A binder for the DEP domain of mouse P-Rex1 (phosphatidylinositol 3,4,5-trisphosphate-dependent Rac exchanger 1) faces a mixed surface. Oily side chains lie beside amides and charges, and covering the former means finding partners for polar groups that lose their water.

The target: MSKKVNLIKDRRRKLSTVPKCFLGNEFVAWLLEIGEISKTEEGVNLGQALLENGIIHHVSDKHQFKNEQVMYRFRY

The starting antibody Fv: VH: QVQLVQSGAEVKKPGASVKVSCKAFGYNFTLGVIHWVRQAPGQGLEWVGWILILLGEQRYAQKFQGRVTMTRDTSISTAYMELSRLRSDDTAVYYCARFPTSLESDSPSWGQGTMVTVSS VL: DIQMTQSPSSVSASVGDRVTIACQASQYIYDRLNWYQQRPGKAPQLLIYKASTLQSGVPSRFSGSGSGTDFTLTINSLQPEDFATYYCQQSYEGSMTFGGGTKLEIK

Co-folded model of the target and the binder:
Amino acid sequence: MSKKVNLIKDRRRKLSTVPKCFLGNEFVAWLLEIGEISKTEEGVNLGQALLENGIIHHVSDKHQFKNEQVMYRFRY
Amino acid sequence: QVQLVQSGAEVKKPGASVKVSCKAFGYNFTLGVIHWVRQAPGQGLEWVGWILILLGEQRYAQKFQGRVTMTRDTSISTAYMELSRLRSDDTAVYYCARFPTSLESDSPSWGQGTMVTVSS
Amino acid sequence: DIQMTQSPSSVSASVGDRVTIACQASQYIYDRLNWYQQRPGKAPQLLIYKASTLQSGVPSRFSGSGSGTDFTLTINSLQPEDFATYYCQQSYEGSMTFGGGTKLEIK
């Protein structure tokens, strides 16, 4: 739970701040670090599930979770 | 294969609480989302809420806010929904559900449903 | 919350008919719309996700269309097993707000 706070933060993208977001590659790395996954594919699958269930959004409204420096955010 | 097995039917009096369980098989439960959906007899489907298992975070439909609590126990791959201050219009079949992603080969899975009857 | 309005509430049809069912969202939801089939006494089953993509194993006589706020489920050449209740459900927000359902009955 506490490690989630380090993942989720306000980020700058171009000339605007994207609130309460995280990067796809950081999400997958965090899951590996806390031992919940052993392969990056598992992290990508979880991220995709969160997108498809409307729990997170791609900050540019794209529909694919990637293990890359791509921004996502939880709905608030 | 993916399977969700729910606890048995319950008969409750108005004012009581009910806790329905949903045990998951065949996938990594911790890395999933469980939705709860109910259906009153002869009526449509009504979303109650979801729980993100990994983080233990939930979102409830506004109608149930303050009366529903969703929890999980990852050690036994089980999700729970507790509904309090029951009234007769809470009589329904309660389902837990897990939807695979477009990246998974699994079929969508619903639990078998738990009938909750609230009568005086 | 996003409200889903589904019409008609019921329809009577014969085997071989074409049926269309409409679903309207209270706000723009892009293509984030699912369709479910529910047979009596059974849990719902996903037919279509992202407005138009058939779930694996679903017969090609089912099709979905629409985007934004207006969506349609079409069943071509009805079969006896298609007499059931159909629900739309928005998947844009994490809530699973359902339409009121359309009961498809044998004429």
């Amino acid at each position: 739970m506490s490690k989630k706070v380090n993942l989720i933060k306000d980020r700058r993208r171009k000339l605007s701040t994207v609130p309460k977001c995280f990067l796809g590659n950081e999400f997958v790395a965090w899951l590996l670090e806390i031992g919940e996954i052993s392969k990056t594919e598992e992290g990508v699958n979880l991220g995709q599930a969160l997108l498809e269930n409307g729990i997170i959004h791609h900050v540019s409204d794209k529909h694919q979770f990637k293990n890359e420096q791509v921004m996502y955010r939880f709905r608030y | 294969q993916v399977q969700l097995v729910q606890s048995g039917a319950e008969v409750k009096k108005p004012g009581a609480s009910v806790k329905v369980s949903c045990k998951a098989f065949g996938y990594n439960f911790t890395l999933g989302v469980i939705h709860w959906v109910r259906q009153a007899p002869g009526q449509g489907l009504e979303w109650v809420g979801w729980i993100l298992i990994l983080l233990g975070e939930q979102r409830y439909a506004q109608k149930f806010q303050g009366r529903v609590t969703m929890t999980r126990d990852t050690s036994i791959s089980t999700a729970y929904m507790e509904l309090s201050r029951l009234r007769s219009d809470d009589t329904a079949v309660y389902y837990c559900a897990r939807f695979p992603t477009s990246l998974e080969s699994d079929s969508p899975s619903w639990g078998q449903g738990t009938m909750v009857t609230v009568s005086s | 919350d996003i409200q889903m309005t589904q019409s008609p509430s019921s329809v009577s049809a014969s085997v071989g008919d074409r049926v269309t069912i409409a679903c309207q969202a209270s706000q723009y939801i892009y293509d984030r719309l699912n369709w479910y089939q529910q047979r009596p006494g059974k849990a719902p089953q996903l037919l279509i996700y992202k407005a138009s993509t058939l779930q694996s194993g679903v017969p090609s006589r089912f099709s979905g269309s629409g985007s934004g706020t207006d969506f349609t489920l079409t069943i071509n050449s009805l079969q006896p097993e298609d007499f059931a209740t159909y629900y739309c459900q928005q998947s844009y927000e994490g809530s699973m707000t359902f339409g009121g359902g359309t009961k498809l009955e044998i004429k």

Every structure and binding outcome here comes from computation, not measurement. H: and L: mark the binder's heavy and light chains, each numbered sequentially; target residues have no prefix. Each round is compared with the working design, the best so far.

Q: In the heavy chain's binding loops, H:E57 (CDR-H2) has no steady contact and H:L103 (CDR-H3) rests on Q48. Is binding gained or reduced with H:E57Y and H:L103M?

A: Reduced, by prediction. No reliable pose emerges, so contacts cannot explain why.

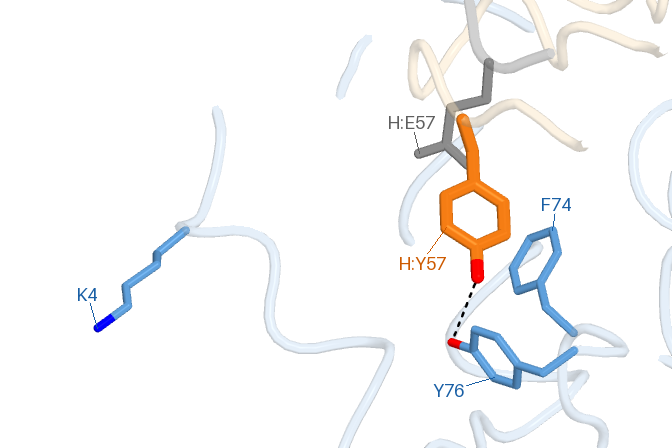
H:E57Y is shown near K4, F74 and Y76, with the old side chain gray, the new one orange and target residues blue. The close-ups each come from a single predicted structure, whose polar contacts are dashed; the text goes by what most predictions agree on, which may be fewer bonds.

Q: H:L55 touches W30, H:S102 hydrogen-bonds to E52, and H:L103 meets Q48. True or false: H:L55F, H:S102Y and H:L103N would boost affinity.

A: True, predicted affinity rises, and all three carry forward. The phenylalanine reaches L15 as well as W30, while the other two only graze their old partners and L:K50 gains a salt bridge to E52. A broader ring may cover the oily patch better, though no replacement is isolated.

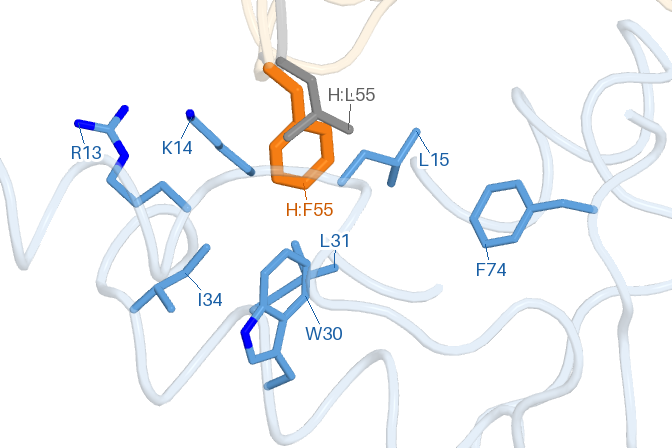
H:L55F appears with L15, W30, L31 and I34.

Q: H:L54 brushes E36 and L46, H:T101 lies against Q48 and A49, and L:Q55 has no steady partner. What do H:L54V, H:T101S and L:Q55Y do to binding?

A: Modelled binding strengthens, making this the working design. Valine settles against E36 and L46, serine skims E52, and L:Y55 stays unengaged. The H:Y102 backbone bonds to E52 as the L:K50 bridge disappears. Smaller side chains may let the heavy loops seat better.

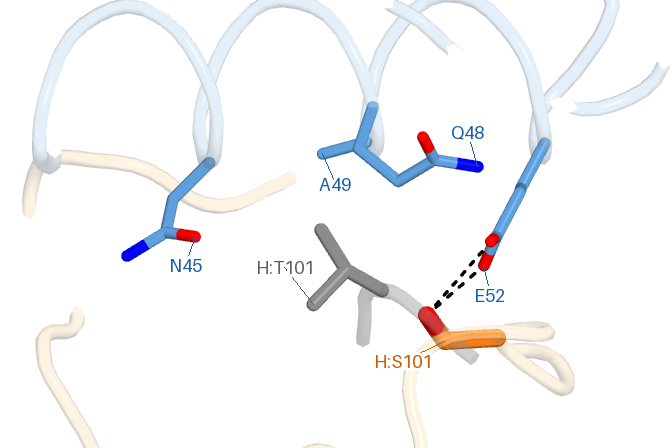
H:T101S is drawn beside N45, Q48, A49 and E52.

Q: H:G32 and H:I53 lack steady contacts, while L:M96 leans on N53. Do H:G32S, H:I53P and L:M96Q compromise recognition?

A: No, predicted recognition is about the same, and the working design stays. Glutamine bonds to the N53 backbone, serine grazes A49, and proline finds no partner. The new bond may only repay the cost of burying an amide.

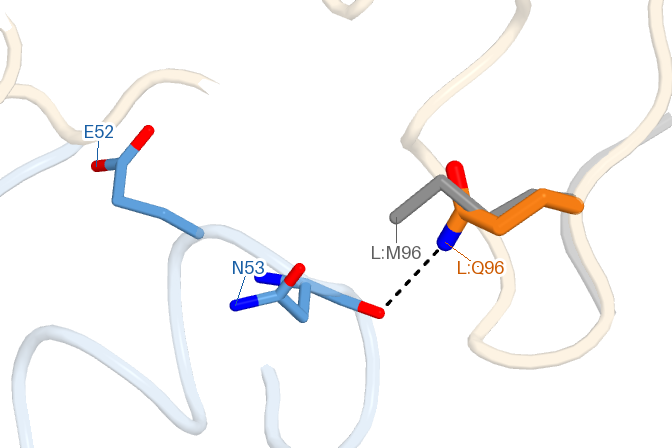
L:M96Q is shown with E52 and N53.

Q: H:P100 skims E52, and L:G94 makes a backbone-to-backbone hydrogen bond with G54. Is H:P100G with L:G94P a gain, a loss or neutral?

A: A predicted loss. The pose shifts, the H:G100 backbone bonds to N53, and L:P94 presses against G54 and R75. Proline has no backbone NH to donate, so losing the G54 bond is a plausible cause.

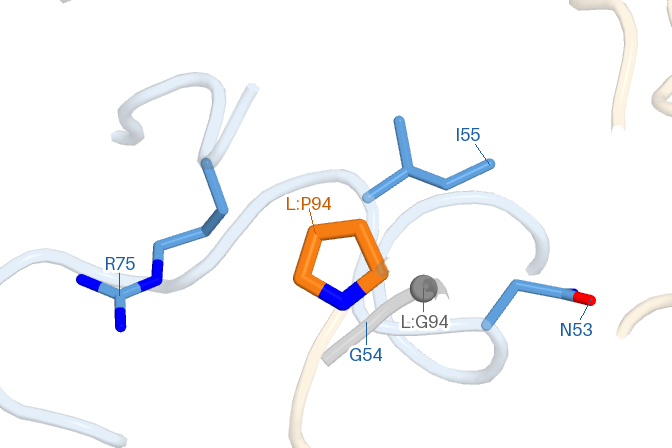
L:G94P appears among N53, G54, I55 and R75.

Q: H:P100 lightly touches E52; H:Y102 bonds to it through the backbone and lies against E52 and H63. Is binding gained or reduced with H:P100G and H:Y102Q?

A: Neither; computed binding is about level. Glycine brushes A49, E52 and N53, and glutamine keeps the backbone bond, which may matter more than the ring. This also points suspicion for the previous loss toward L:G94P.

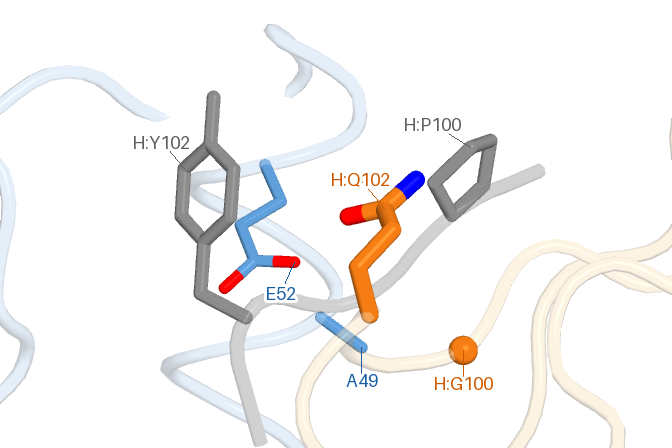
H:Y102Q and H:P100G are shown near A49 and E52, with the old binder laid onto the new pose.

Q: H:F55 covers R13, L15 and W30, while H:Y102 meets E52 and H63. True or false: H:F55D and H:Y102T would boost affinity.

A: False; expected affinity stays roughly level. In a shifted pose, aspartate forms a salt bridge with K4, and threonine bonds to E52 through both backbone and side chain. Polar gains may offset the lost aromatic packing.

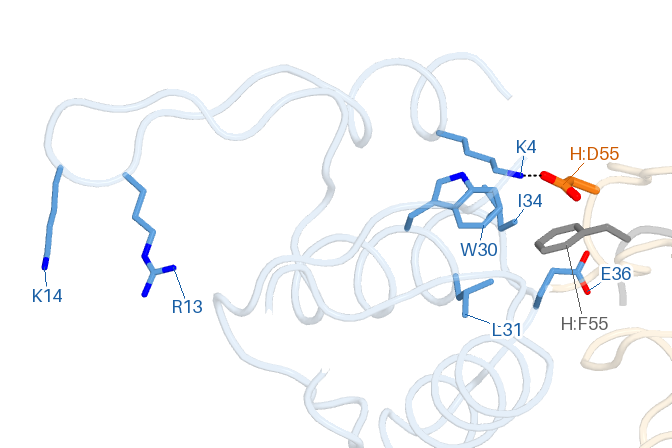
H:F55D is drawn with K4, R13, W30 and E36.

Q: H:V33, in CDR-H1, touches N53 and I55, H:S107 has no steady contact, and L:G94 bonds to G54. What follows from H:V33I, H:S107G and L:G94P?

A: Predicted binding weakens. Isoleucine adds A49 and L50, and H:G107 remains unengaged. Proline again trades the G54 bond for packing, which seems the likeliest cost.

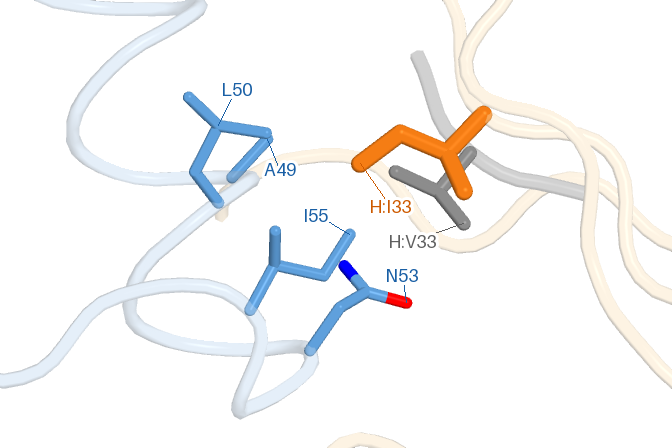
H:V33I appears beside A49, L50, N53 and I55.

Q: H:D106 has no steady partner, and L:G94 pairs with the G54 backbone. Do H:D106N and L:G94P compromise recognition?

A: Yes, severely, in the prediction. Asparagine bonds to the N45 backbone and touches A49, but the G54 bond is gone again. Proline is the common suspect, though the contacts don't explain why this drop is so large.

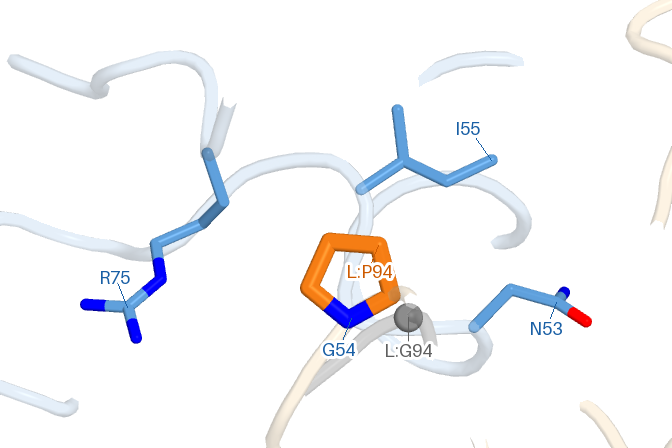
L:G94P is shown with G54, R75 and their neighbours.

Q: H:E57 bonds to the L15 backbone, H:F99 grazes N53, and L:Y92 holds H57 by packing and a backbone bond. Is the H:E57L, H:F99S and L:Y92R variant a gain, a loss or neutral?

A: A computed loss. The binder shifts, with leucine against F74, serine bonded to N53, and arginine close to R75. Repulsion between those positive charges may compound the loss of the L15 and H57 bonds.

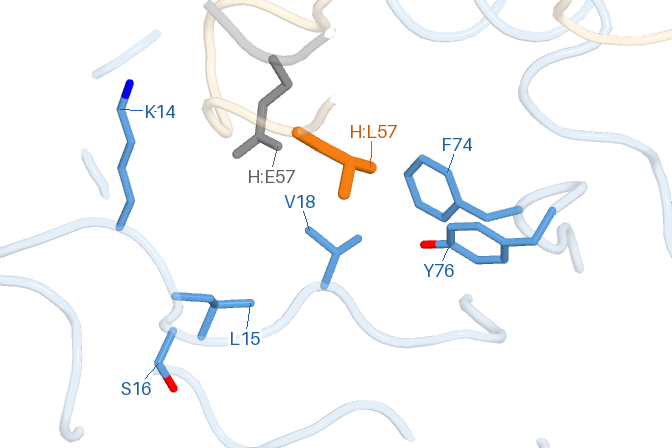
H:E57L is drawn near K14, L15, F74 and Y76.

Q: H:L52 rests on L50, and H:Y102 on E52 and H63. Is binding gained or reduced with H:L52I and H:Y102L?

A: Probably reduced, according to the model. Isoleucine adds I55 and F74 in an altered pose, while leucine keeps only the backbone bond to E52. The contacts offer no clear culprit.

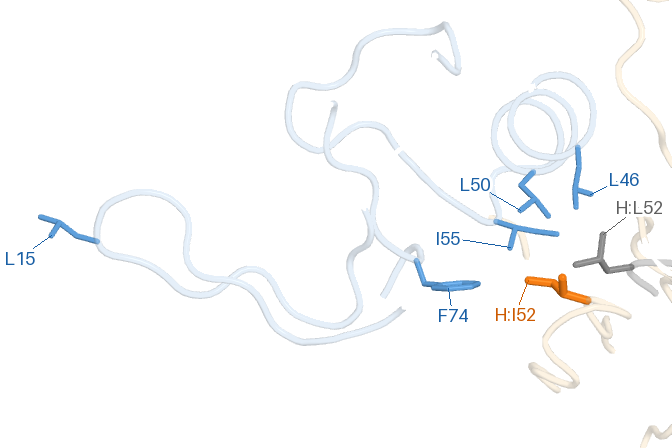
H:L52I appears with L50, I55 and F74.

Q: H:V33 meets N53 and I55, L:R32 lies against H63, and L:S95 has no steady contact. True or false: H:V33I, L:R32S and L:S95T would boost affinity.

A: False; predicted affinity falls. The pose moves, isoleucine touches A49, L50 and I55, and neither new light-chain residue engages. Serine may be too short to replace arginine's hold on H63.

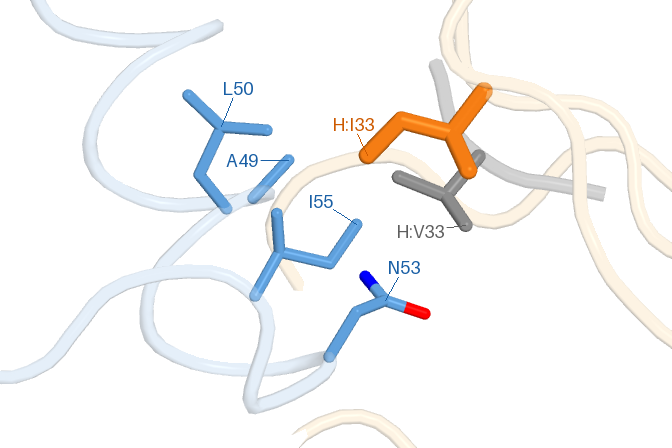
H:V33I is shown among A49, L50, N53 and I55.

Q: H:V33 sits against N53 and I55, H:H35 hydrogen-bonds to N53, and L:Y92 holds H57. What happens with H:V33Y, H:H35N and L:Y92R?

A: Modelled binding becomes far weaker, with no dependable pose. Crowding by tyrosine, a lost N53 bond and charge repulsion are all possible, but cannot be separated.

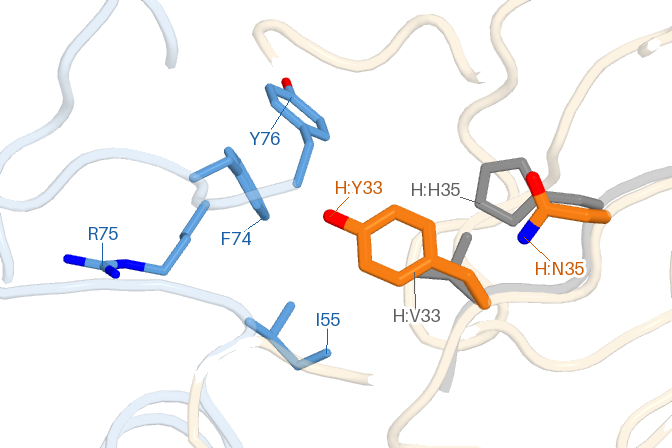
H:V33Y and H:H35N appear near I55, F74, R75 and Y76, with the old binder laid onto the new pose.

Q: H:G32 lacks a steady partner, and H:N103 brushes N45 and Q48. Do H:G32S and H:N103S compromise recognition?

A: Yes, predicted recognition suffers. The serines just reach L46 and Q48, respectively. Since H:G32S was tolerated in an earlier combination, shortening H:N103 may be the cost, though such faint contacts are thin evidence.

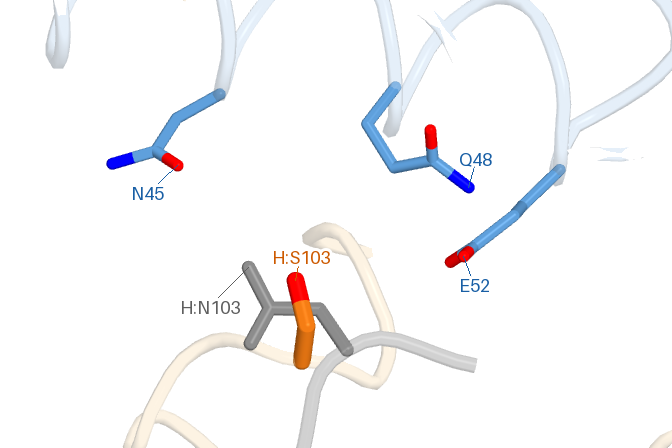
H:N103S is drawn beside N45, Q48 and E52.

Q: H:L31 rests on E42, H:N103 skims N45 and Q48, and L:Y30 hydrogen-bonds to D61. Are H:L31G, H:N103H and L:Y30L together a gain, a loss or neutral?

A: A modelled loss. Glycine scarcely reaches L46 and A49, histidine lies against Q48, and leucine touches D61 without bonding. Removing both the tyrosine hydroxyl and the H:L31 side chain plausibly loosens the interface.

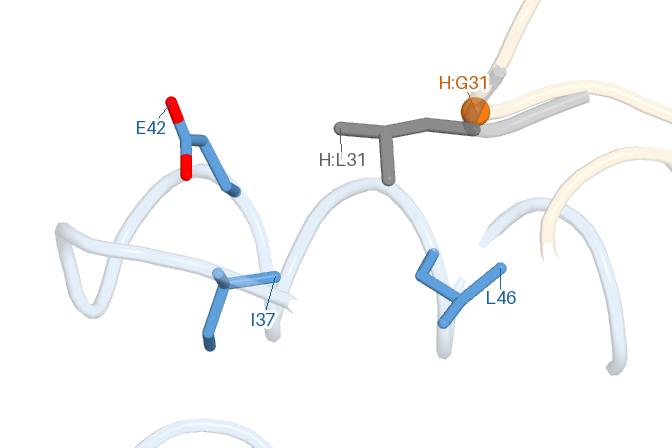
H:L31G is shown with the target's I37, E42 and L46.

Q: H:L52 touches L50, H:F55 covers R13, L15 and W30, and L:Y30 bonds to D61. Is binding gained or reduced with H:L52I, H:F55V and L:Y30R?

A: Neither; predicted binding hardly moves. Isoleucine meets M1, L50 and I55, and valine meets M1, V5 and W30. Arginine forms a salt bridge with D61 and bonds to H63, perhaps making up for the missing ring.

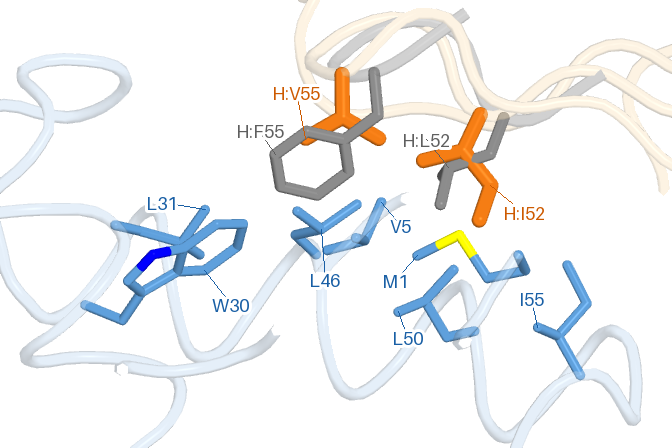
H:F55V and H:L52I appear with M1, V5, W30, L50 and I55.

Q: H:V33 contacts N53 and I55, while H:Q58 has no steady partner. True or false: H:V33I and H:Q58T would boost affinity.

A: True, computed affinity rises, and both are kept. Isoleucine adds A49 and L50 while retaining N53 and I55; threonine makes no steady contact. Fuller hydrophobic packing is the likely reason, which would put the earlier H:V33I losses down to its companions, although H:Q58T could contribute indirectly.

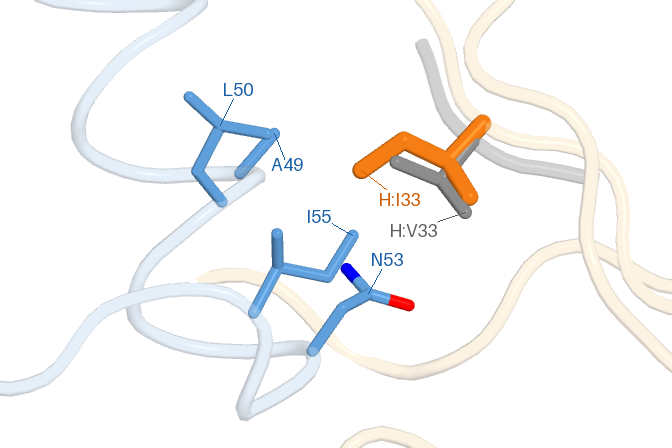
H:V33I is drawn against A49, L50, N53 and I55.

That round yields the best design overall, carrying H:V33I, H:L54V, H:L55F, H:Q58T, H:T101S, H:S102Y, H:L103N and L:Q55Y. It is predicted to bind far better than the start, with moderate confidence in the modelled interface.

Its sequence: VH: QVQLVQSGAEVKKPGASVKVSCKAFGYNFTLGIIHWVRQAPGQGLEWVGWILIVFGETRYAQKFQGRVTMTRDTSISTAYMELSRLRSDDTAVYYCARFPSYNESDSPSWGQGTMVTVSS VL: DIQMTQSPSSVSASVGDRVTIACQASQYIYDRLNWYQQRPGKAPQLLIYKASTLYSGVPSRFSGSGSGTDFTLTINSLQPEDFATYYCQQSYEGSMTFGGGTKLEIK

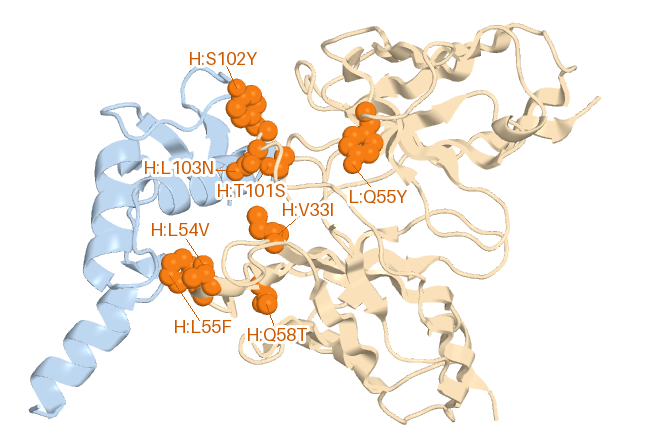
The final complex shows the target in pale blue and the binder in pale orange, with changed side chains as orange spheres.

So what does this target want? The predictions favor a hydrophobic centre of H:I33, H:W50 and H:L52 over A49, L50 and I55, flanked by H:L31 and a compact H:V54. H:F55 suits the W30 patch, though aspartate and valine hold level in combination with other replacements. Likewise, H:Y102 can give way to polar residues that keep contact with E52.

Around that centre, the predictions favor well-placed polar partners: H:H35 for N53, H:N103 for N45, a hydrogen-bond donor such as L:Y30 for D61, the long L:R32 against H63, and acidic L:E93 for R75. L:Y92 and L:G94 add backbone bonds to H57 and G54. Every round combines replacements, so individual blame is an inference, but the modelled losses argue against proline at L:G94, a positive charge at L:Y92, a bulky ring at H:I33, and stripping down H:L31 or L:R32.